Side-chain swaps in a minibinder against FliS

The target was the flagellar protein FliS from Rosistilla, or possibly one domain of it. The site was a mostly helical surface that mixed aromatic and aliphatic side chains with polar and charged ones.

Target sequence: MDYRRAVNDVMETEVLTASPAKLRRMTVEFALRNVNQAIEQAAANGAVRVNEATINLRDGLTELLSGIRPSEETLPHQVADMYVFLLQWLTAAEADGDREKLIDIQRVLEIELDTWNQVVMSTLSDSNPPRSFDSDEGSADSICFDA

Starting minibinder, 94 residues: SKEERKAHLKRIAKTLAEQYKVLLKIALGDDDEDEEEEEAKKKKEEEWGEAGAFYIVAVLAEEDSDLTEEEKDAIVDIFDEAFEEAVEELEEED

Backbone model:
């Protein structure tokens, strides 16, 4: 198993440079990939079943829930209830074998990803120094046109 | 630019309002207009509307410390309006 080396390299680099919004987006992307996979597997199996995809989805939703409950007291508990609801909905999908409940979760996560993509856009992701050199060094797109 | 920044923040607020609309539709279901579910529906609408307004401000403030209080108020107003419209759409679908 060589995935650890590749994952280690990517995770360490992105964590060192990632804003809070980018970190949350990564978790939403992880959850979304796994719900997509669970939906495909449920279609193939004829029913939702507990498997690696649904376990990973649960882990992703749990991580998102943990991020809402920081030590800050100003964040309303009702936002945490959203992810608690999604976790309960996943459990119901597994119990009933109901693929439509997974599709419900997918819809919510797709919109949340869109939210975080917009938050991470250049206007709001200026937490890094705004230098074209950073884009040039970190992106292959710059190589073809200019320094 | 300030105009691009305002449009960007407006889109974020509307996107989050749509997320909460979808959550409400799932949580409330398509069940009949039972009186008990009507009261639960109203409670969810109020709770998640307030939670969404706090969430967008808290998240944006943590990501972008340059947000002015005027911008924060504007984002909340946009979210509240979009969410209220979304709730009306759910009631019409039912």
């Amino acid at each position: 198993m060589d995935y650890r080396r590749a994952v280690n390299d990517v995770m360490e680099t992105e964590v060192l440079t990632a804003s809070p919004a980018k970190l949350r987006r990564m978790t939403v992307e992880f959850a979304l990939r796994n719900v997509n996979q669970a939906i495909e597997q449920a279609a193939a199996n004829g029913a939702v079943r507990v498997n690696e995809a649904t376990i990973n989805l649960r882990d992703g939703l749990t991580e998102l829930l943990s991020g809402i409950r920081p030590s800050e007291e100003t964040l309303p508990h009702q936002v945490a209830d959203m992810y608690v609801f999604l976790l309960q909905w996943l459990t119901a999908a597994e119990a009933d074998g109901d693929r439509e409940k997974l599709i419900d979760i997918q819809r919510v996560l797709e919109i949340e990803l869109d939210t975080w993509n917009q938050v991470v856009m250049s206007t709001l992701s200026d937490s890094n120094p705004p230098r074209s050199f950073d884009s040039d060094e970190g992106s292959a797109d710059s190589i073809c046109f200019d320094a | 630019s300030k105009e691009e920044r305002k449009a960007h923040l407006k889109r974020i607020a509307k996107t989050l309002a749509e997320q909460y609309k979808v959550l409400l539709k799932i949580a409330l279901g398509d069940d009949d207009e039972d009186e008990e579910e009507e009261e639960a529906k109203k409670k969810k609408e109020e709770e998640w509307g307030e939670a969404g307004a706090f969430y967008i401000v808290a998240v944006l403030a943590e990501e972008d410390s340059d947000l002015t209080e005027e911008e924060k108020d504007a984002i909340v107003d946009i979210f509240d309006e979009a969410f209220e419209e979304a709730v009306e759409e759910l009631e019409e679908e039912d």

Two binder helices formed the interface. Helix 1 ran from target Gln118 past Val108 to Phe85 and Trp89, while helix 2 reached from target Gln78 across Trp116 to Ala21. All structures were computer models, and all effects on binding were predicted from them rather than measured. Each trial made one or two swaps in the best design so far, called the template.

Trial 1. A27L enlarged binder Ala27, which sat on helix 1 against target Phe85. If this swap went into the binder, the prediction was that binding would weaken sharply. The variant had no reliable docked position, so its contacts were unknown. Possibly there was too little room beside the ring for leucine. The template kept alanine.

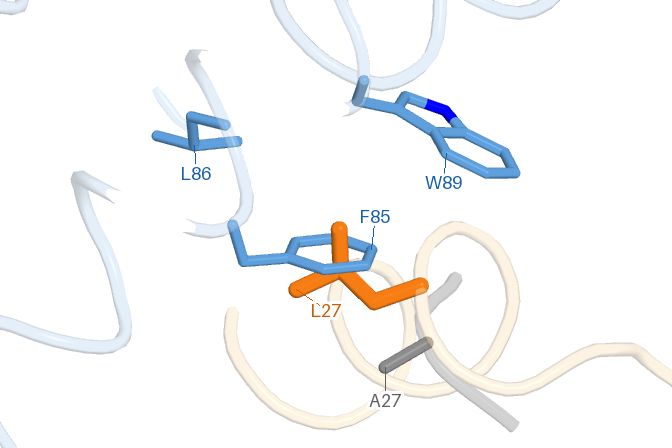
A27L overlaid on the earlier pose near target Phe85, Leu86 and Trp89, with the old side chain gray, the new one orange and target residues blue. Only one of the repeated predictions is pictured each time, with dashes for its possible hydrogen bonds; a bond that most other predictions lack is treated as absent in the text.

Trial 2. I12F+A27F put two aromatic rings on helix 1. Binder Ile12 had touched target Gln118 and Val119, with a hydrogen bond from its backbone to Gln118, and Ala27 had faced target Phe85. When the pair entered the template, predicted binding was greatly weakened, so it was dropped. The model could not place the binder with confidence. Crowding at position 27 would fit this trial and the previous one, though Phe12 may have contributed.

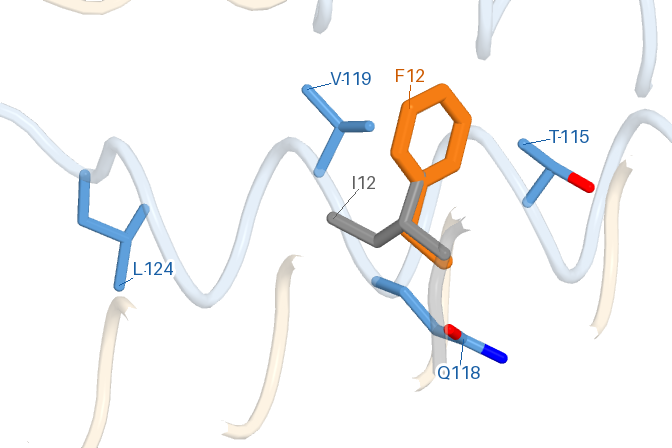
I12F beside target Thr115, Gln118, Val119 and Leu124.

Trial 3. I12N+I26N replaced two helix 1 isoleucines with asparagine. Binder Ile12 had rested on target Gln118 and Val119, and Ile26 on target Phe85, Trp89 and Asp104. The model suggested that these swaps severely hindered recognition of the target, and neither was kept. No dependable complex emerged. A small polar amide is probably a poor substitute for isoleucine against aromatic rings, but the two swaps were not tested separately.

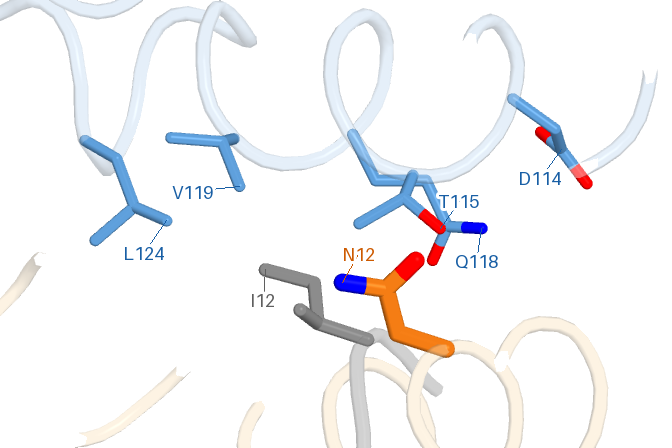
I12N overlaid on the earlier pose near target Thr115, Gln118 and Val119.

Trial 4. Y55K put a positive charge on helix 2, where binder Tyr55 had lain against target Val79 and Trp116. As a result of the swap, predicted affinity increased, and the variant became the template. Lys55 still touched Trp116 and formed a salt bridge with target Glu112, the likely source of the gain. On helix 1, binder Gln19 traded its packing against Glu112 for contact with target Met82 and a hydrogen bond to the backbone of target Val108. Binder Thr15 lost its packing against target Asp114 and Thr115.

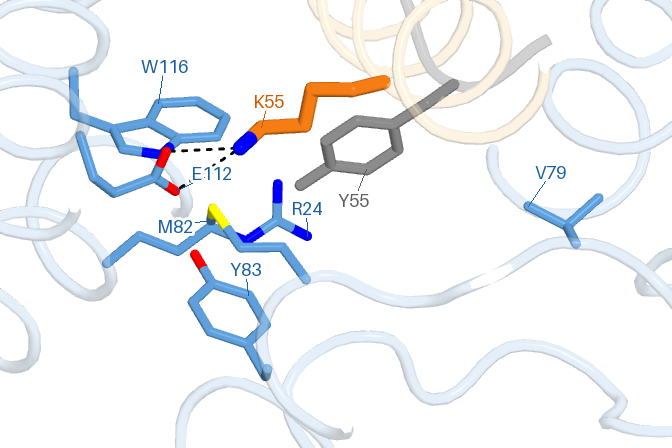
Y55K among target Val79, Tyr83, Glu112 and Trp116.

Trial 5. R11D+V22W changed two lightly engaged helix 1 residues. In the template, binder Arg11 only grazed target Gln118, and Val22 just brushed target Arg107, Val108 and Ile111. So here was the deal with this variant: it was predicted to bind far worse, and it was discarded. Asp11 stayed marginal, Trp22 leaned on Arg107, and the binder shifted. The bulky indole may have forced that move, although the charge reversal could also have mattered.

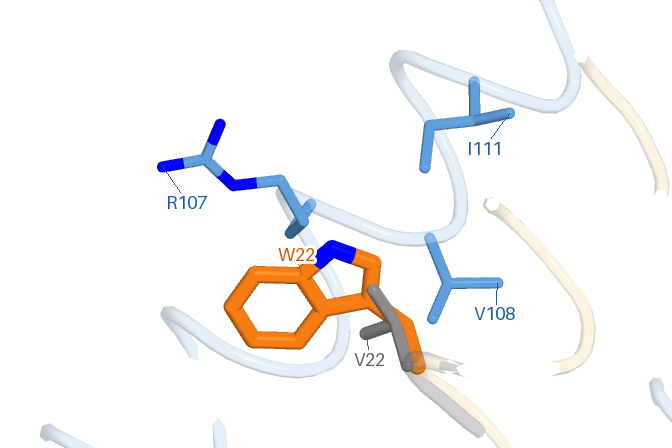
V22W next to target Arg107, Val108 and Ile111.

Trial 6. L16H+I26N made helix 1 more polar. Binder Leu16 had scarcely reached target Thr115, whereas Ile26 had nestled against target Phe85, Trp89 and Asp104. All told, the variant was expected to bind much more weakly, and the template stood. There was no trustworthy pose to inspect. This second loss involving Asn26 suggested that the aromatic patch needed a hydrophobic partner, though another swap had accompanied it both times.

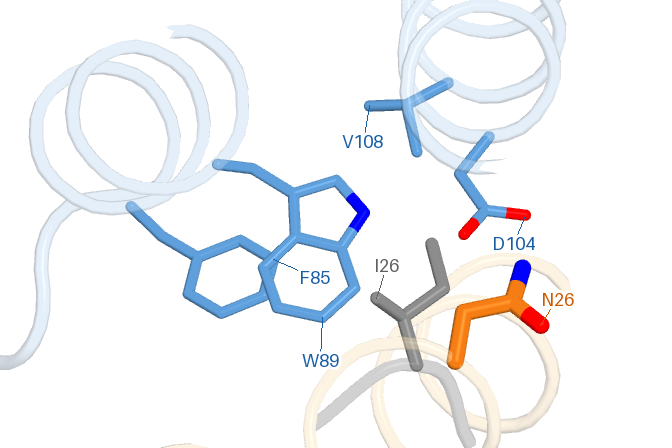
I26N overlaid on the earlier pose near target Phe85, Trp89, Asp104 and Val108.

Trial 7. K55R kept the charge of binder Lys55, which had paired with target Glu112 and touched Trp116. If arginine went in, the model said, binding would stay about the same, so lysine remained. Arg55 preserved the salt bridge and exchanged the Trp116 contact for packing and a hydrogen bond with target Tyr83. Either cation apparently served Glu112 about equally well.

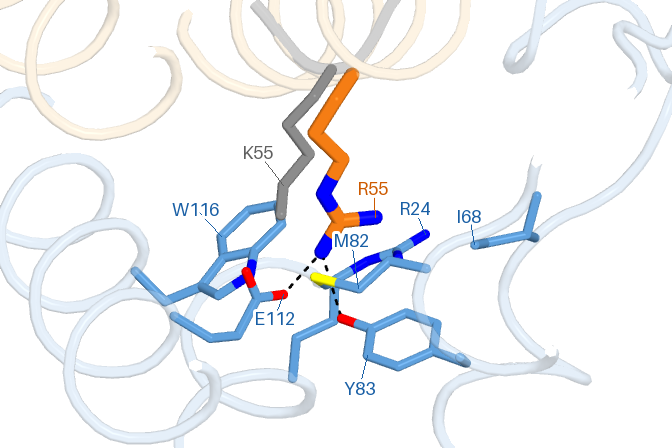
K55R among target Met82, Tyr83, Glu112 and Trp116.

Trial 8. H8Q+E62V altered both helices. Binder His8 on helix 1 had touched target Ser122 and hydrogen-bonded to the backbone of Gln118. Binder Glu62 on helix 2 had formed a salt bridge with target Arg24 and touched Trp116. When both swaps entered the template, predicted binding improved, and both were carried forward. Gln8 kept only the Ser122 contact, while Val62 settled against target Pro20, Ala21 and Trp116. That nonpolar packing plausibly outweighed the lost polar bonds, but neither swap could be credited alone.

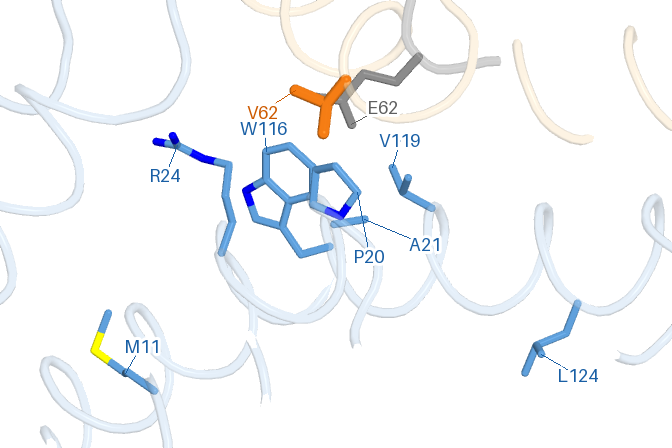
E62V beside target Pro20, Ala21, Arg24 and Trp116.

Trial 9. K55L put a purely hydrocarbon side chain in place of binder Lys55, the salt bridge partner of target Glu112. The model suggested that this badly hindered recognition, and the swap was rejected. No convincing bound arrangement was found. Unlike tyrosine, lysine or arginine, leucine had no polar group to offer, and it may have shielded the carboxylate from water without compensation.

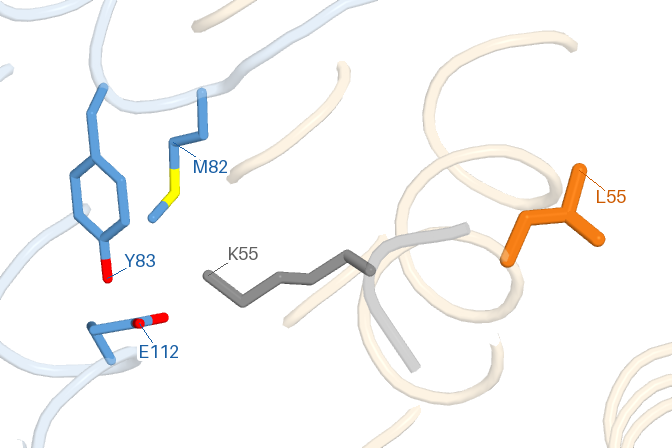
K55L overlaid on the earlier pose near target Met82, Tyr83 and Glu112.

Trial 10. K55H+A58Y changed neighboring turns of helix 2. Binder Lys55 had paired with target Glu112, while Ala58 had made no consistent contact. As a result of the two swaps, computed affinity increased, making this the new template. His55 touched target Val79, and Tyr58 spread across target Arg24, Leu75, Pro76 and Trp116. The binder moved, its Thr15 and Gln19 reversed their trial 4 contact changes, and its Glu50 left target Val79. The tyrosine may have filled unused space and repaid the lost salt bridge while histidine kept position 55 polar, but their shares were not separated.

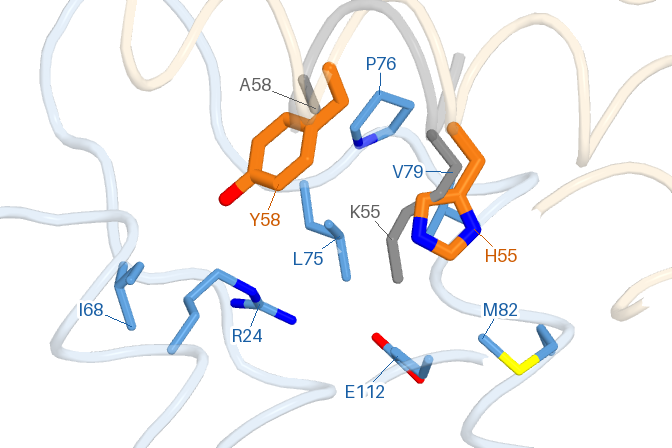
K55H+A58Y among target Arg24, Leu75, Pro76, Val79 and Glu112.

Trial 11. F54A removed the ring of binder Phe54 on helix 2, which had covered target Pro76 and Gln78. The deal with this variant was that it bound about the same in the model, so the template kept phenylalanine. Ala54 only skimmed those residues and target Val79. Binder Tyr58 gained target Ile68 and Val79 while leaving Leu75, and binder Glu50 lost Gln78. The ring seemed dispensable, perhaps because Tyr58 compensated.

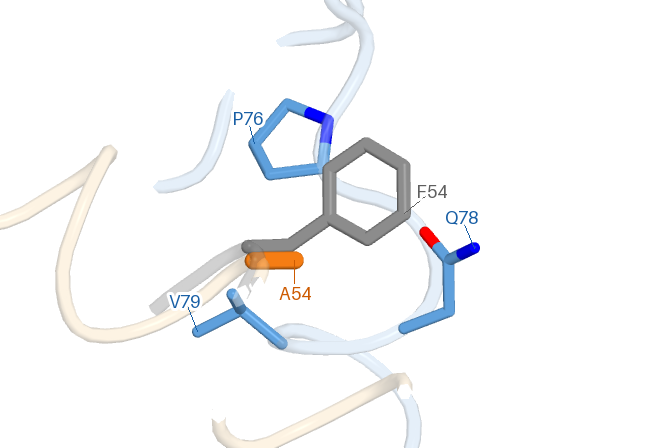
F54A beside target Pro76, Gln78 and Val79.

Trial 12. Q8L+Y20G changed helix 1, where binder Gln8 had touched target Ser122 and Tyr20 had rested on target Met82. All told, the variant was predicted to bind far more weakly and was set aside. Leu8 reached target Gln118 as well as Ser122, but Gly20 made no lasting contact. The binder shifted, with Thr15 losing its packing on target Asp114 and Thr115, and Gln19 on target Glu112. Glycine both removes a side chain and tends to loosen helices, making it the likelier culprit, though an unproven one.

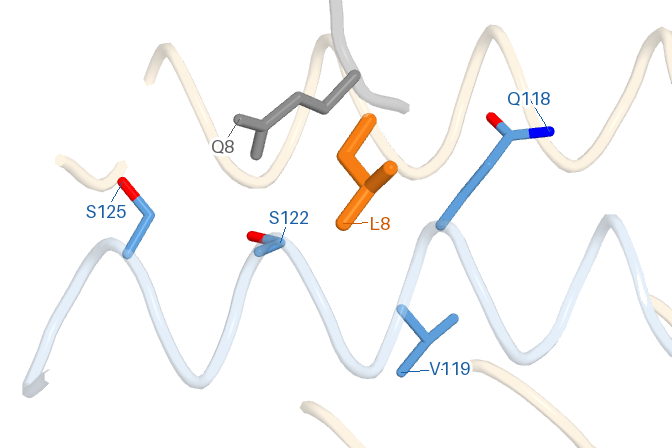
Q8L near target Gln118, Val119, Ser122 and Ser125.

Trial 13. A51V added bulk to binder Ala51, which sat on helix 2 against target Gln78. If valine was introduced, binding was expected to stay roughly level, and the template was left alone. Val51 touched the same glutamine, binder Glu50 lost it, and binder Tyr58 traded target Leu75 for Ile68. The extra methyl groups apparently fitted but found no new partner.

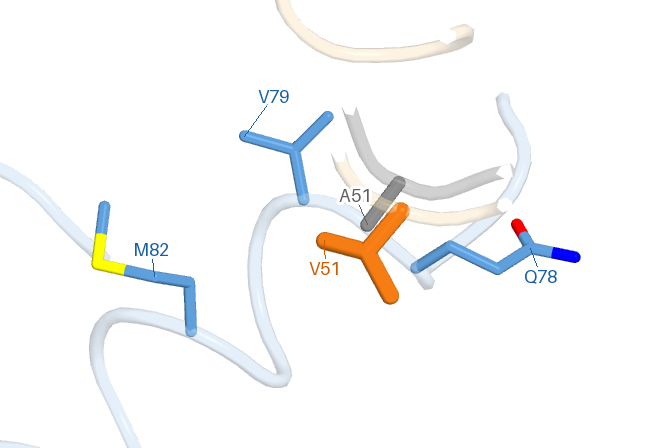
A51V beside target Gln78, Val79 and Met82.

Trial 14. L23Q placed an amide on helix 1 where binder Leu23 had sat among target Met82, Phe85 and Val108. When it entered the template, modelled binding was greatly weakened, so leucine stayed. Gln23 still reached Met82 and Val108 but lost Phe85. This lone swap tied the loss to position 23, probably because burying a polar group among greasy side chains costs hydrogen bonds to water that nothing replaces.

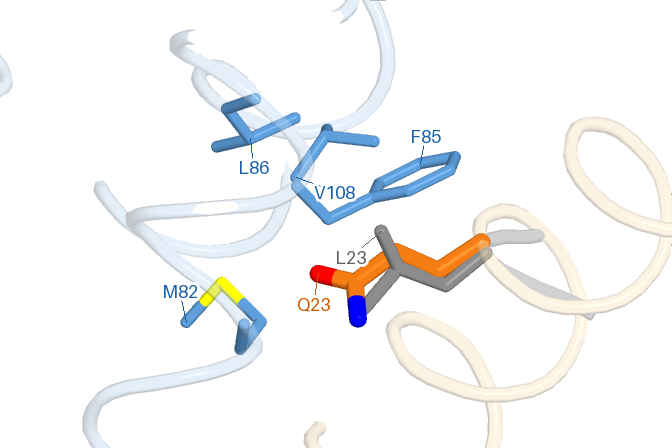
L23Q among target Met82, Phe85, Leu86 and Val108.

Trial 15. I12E+Y58S changed one residue on each helix. Binder Ile12 had touched target Gln118, and Tyr58 had spanned target Arg24, Leu75, Pro76 and Trp116. The model suggested that the pair strongly hindered recognition, and it was not adopted. Glu12 still met Gln118, but Ser58 found no stable partner. As the binder moved, His55 gained target Met82, Gln8 lost target Ser122, Val22 lost target Ile111, and Glu63 lost its hydrogen bond to target Ser19. Removing the tyrosine's broad contact was a plausible cause, though the new charge may have added to it.

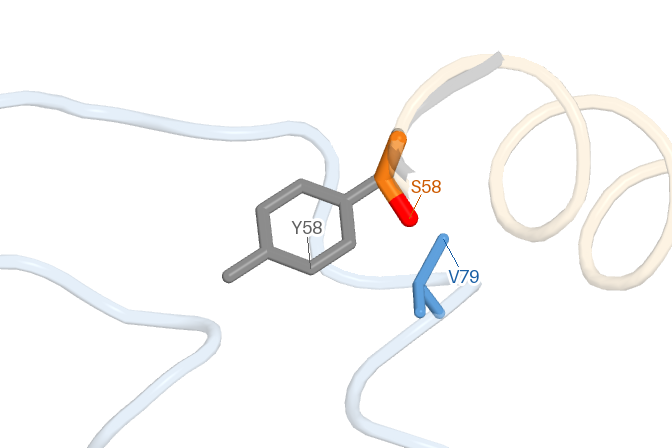
Y58S near target Val79, with the old binder overlaid on the new pose.

The best design overall came from trial 10 and differed from the start by H8Q+Y55H+A58Y+E62V. It was predicted to bind far better than the starting design, and its interface was modelled with confidence.

Final sequence: SKEERKAQLKRIAKTLAEQYKVLLKIALGDDDEDEEEEEAKKKKEEEWGEAGAFHIVYVLAVEDSDLTEEEKDAIVDIFDEAFEEAVEELEEED

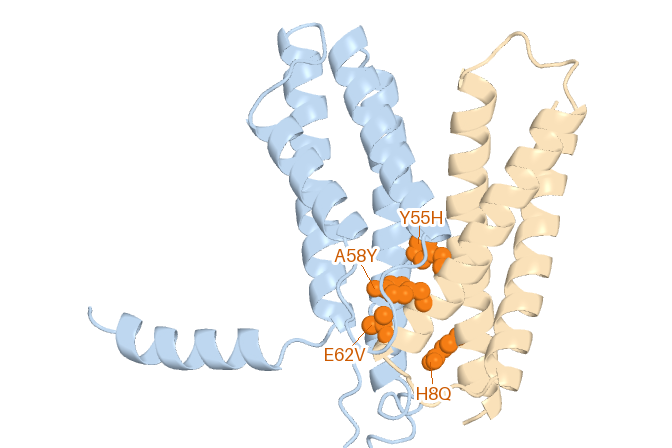
The whole final complex, with the target pale blue, the binder pale orange and the side chains that differ from the start as orange spheres.

On binder helix 1, the predictions favored hydrophobic side chains around target Phe85, most clearly Leu23 and, on evidence from paired swaps, Ile26. They also favored a small residue at 27. Paired swaps gave more tentative support for keeping Ile12, Tyr20 and a modest side chain at 22.

On helix 2, they favored a side chain capable of polar bonding at 55, either lysine or arginine paired with target Glu112, or histidine together with a broadly packing tyrosine at 58. Valine at 62, facing target Pro20, Ala21 and Trp116, was favored in company with binder Gln8. Positions 51 and 54 tolerated the swaps tried, and binder Glu63 supplied hydrogen bonds but was never varied. The predictions argued against leucine at 55, bulk at 27 and glutamine at 23, and less directly against asparagine at 26, glycine at 20, tryptophan at 22 and serine at 58.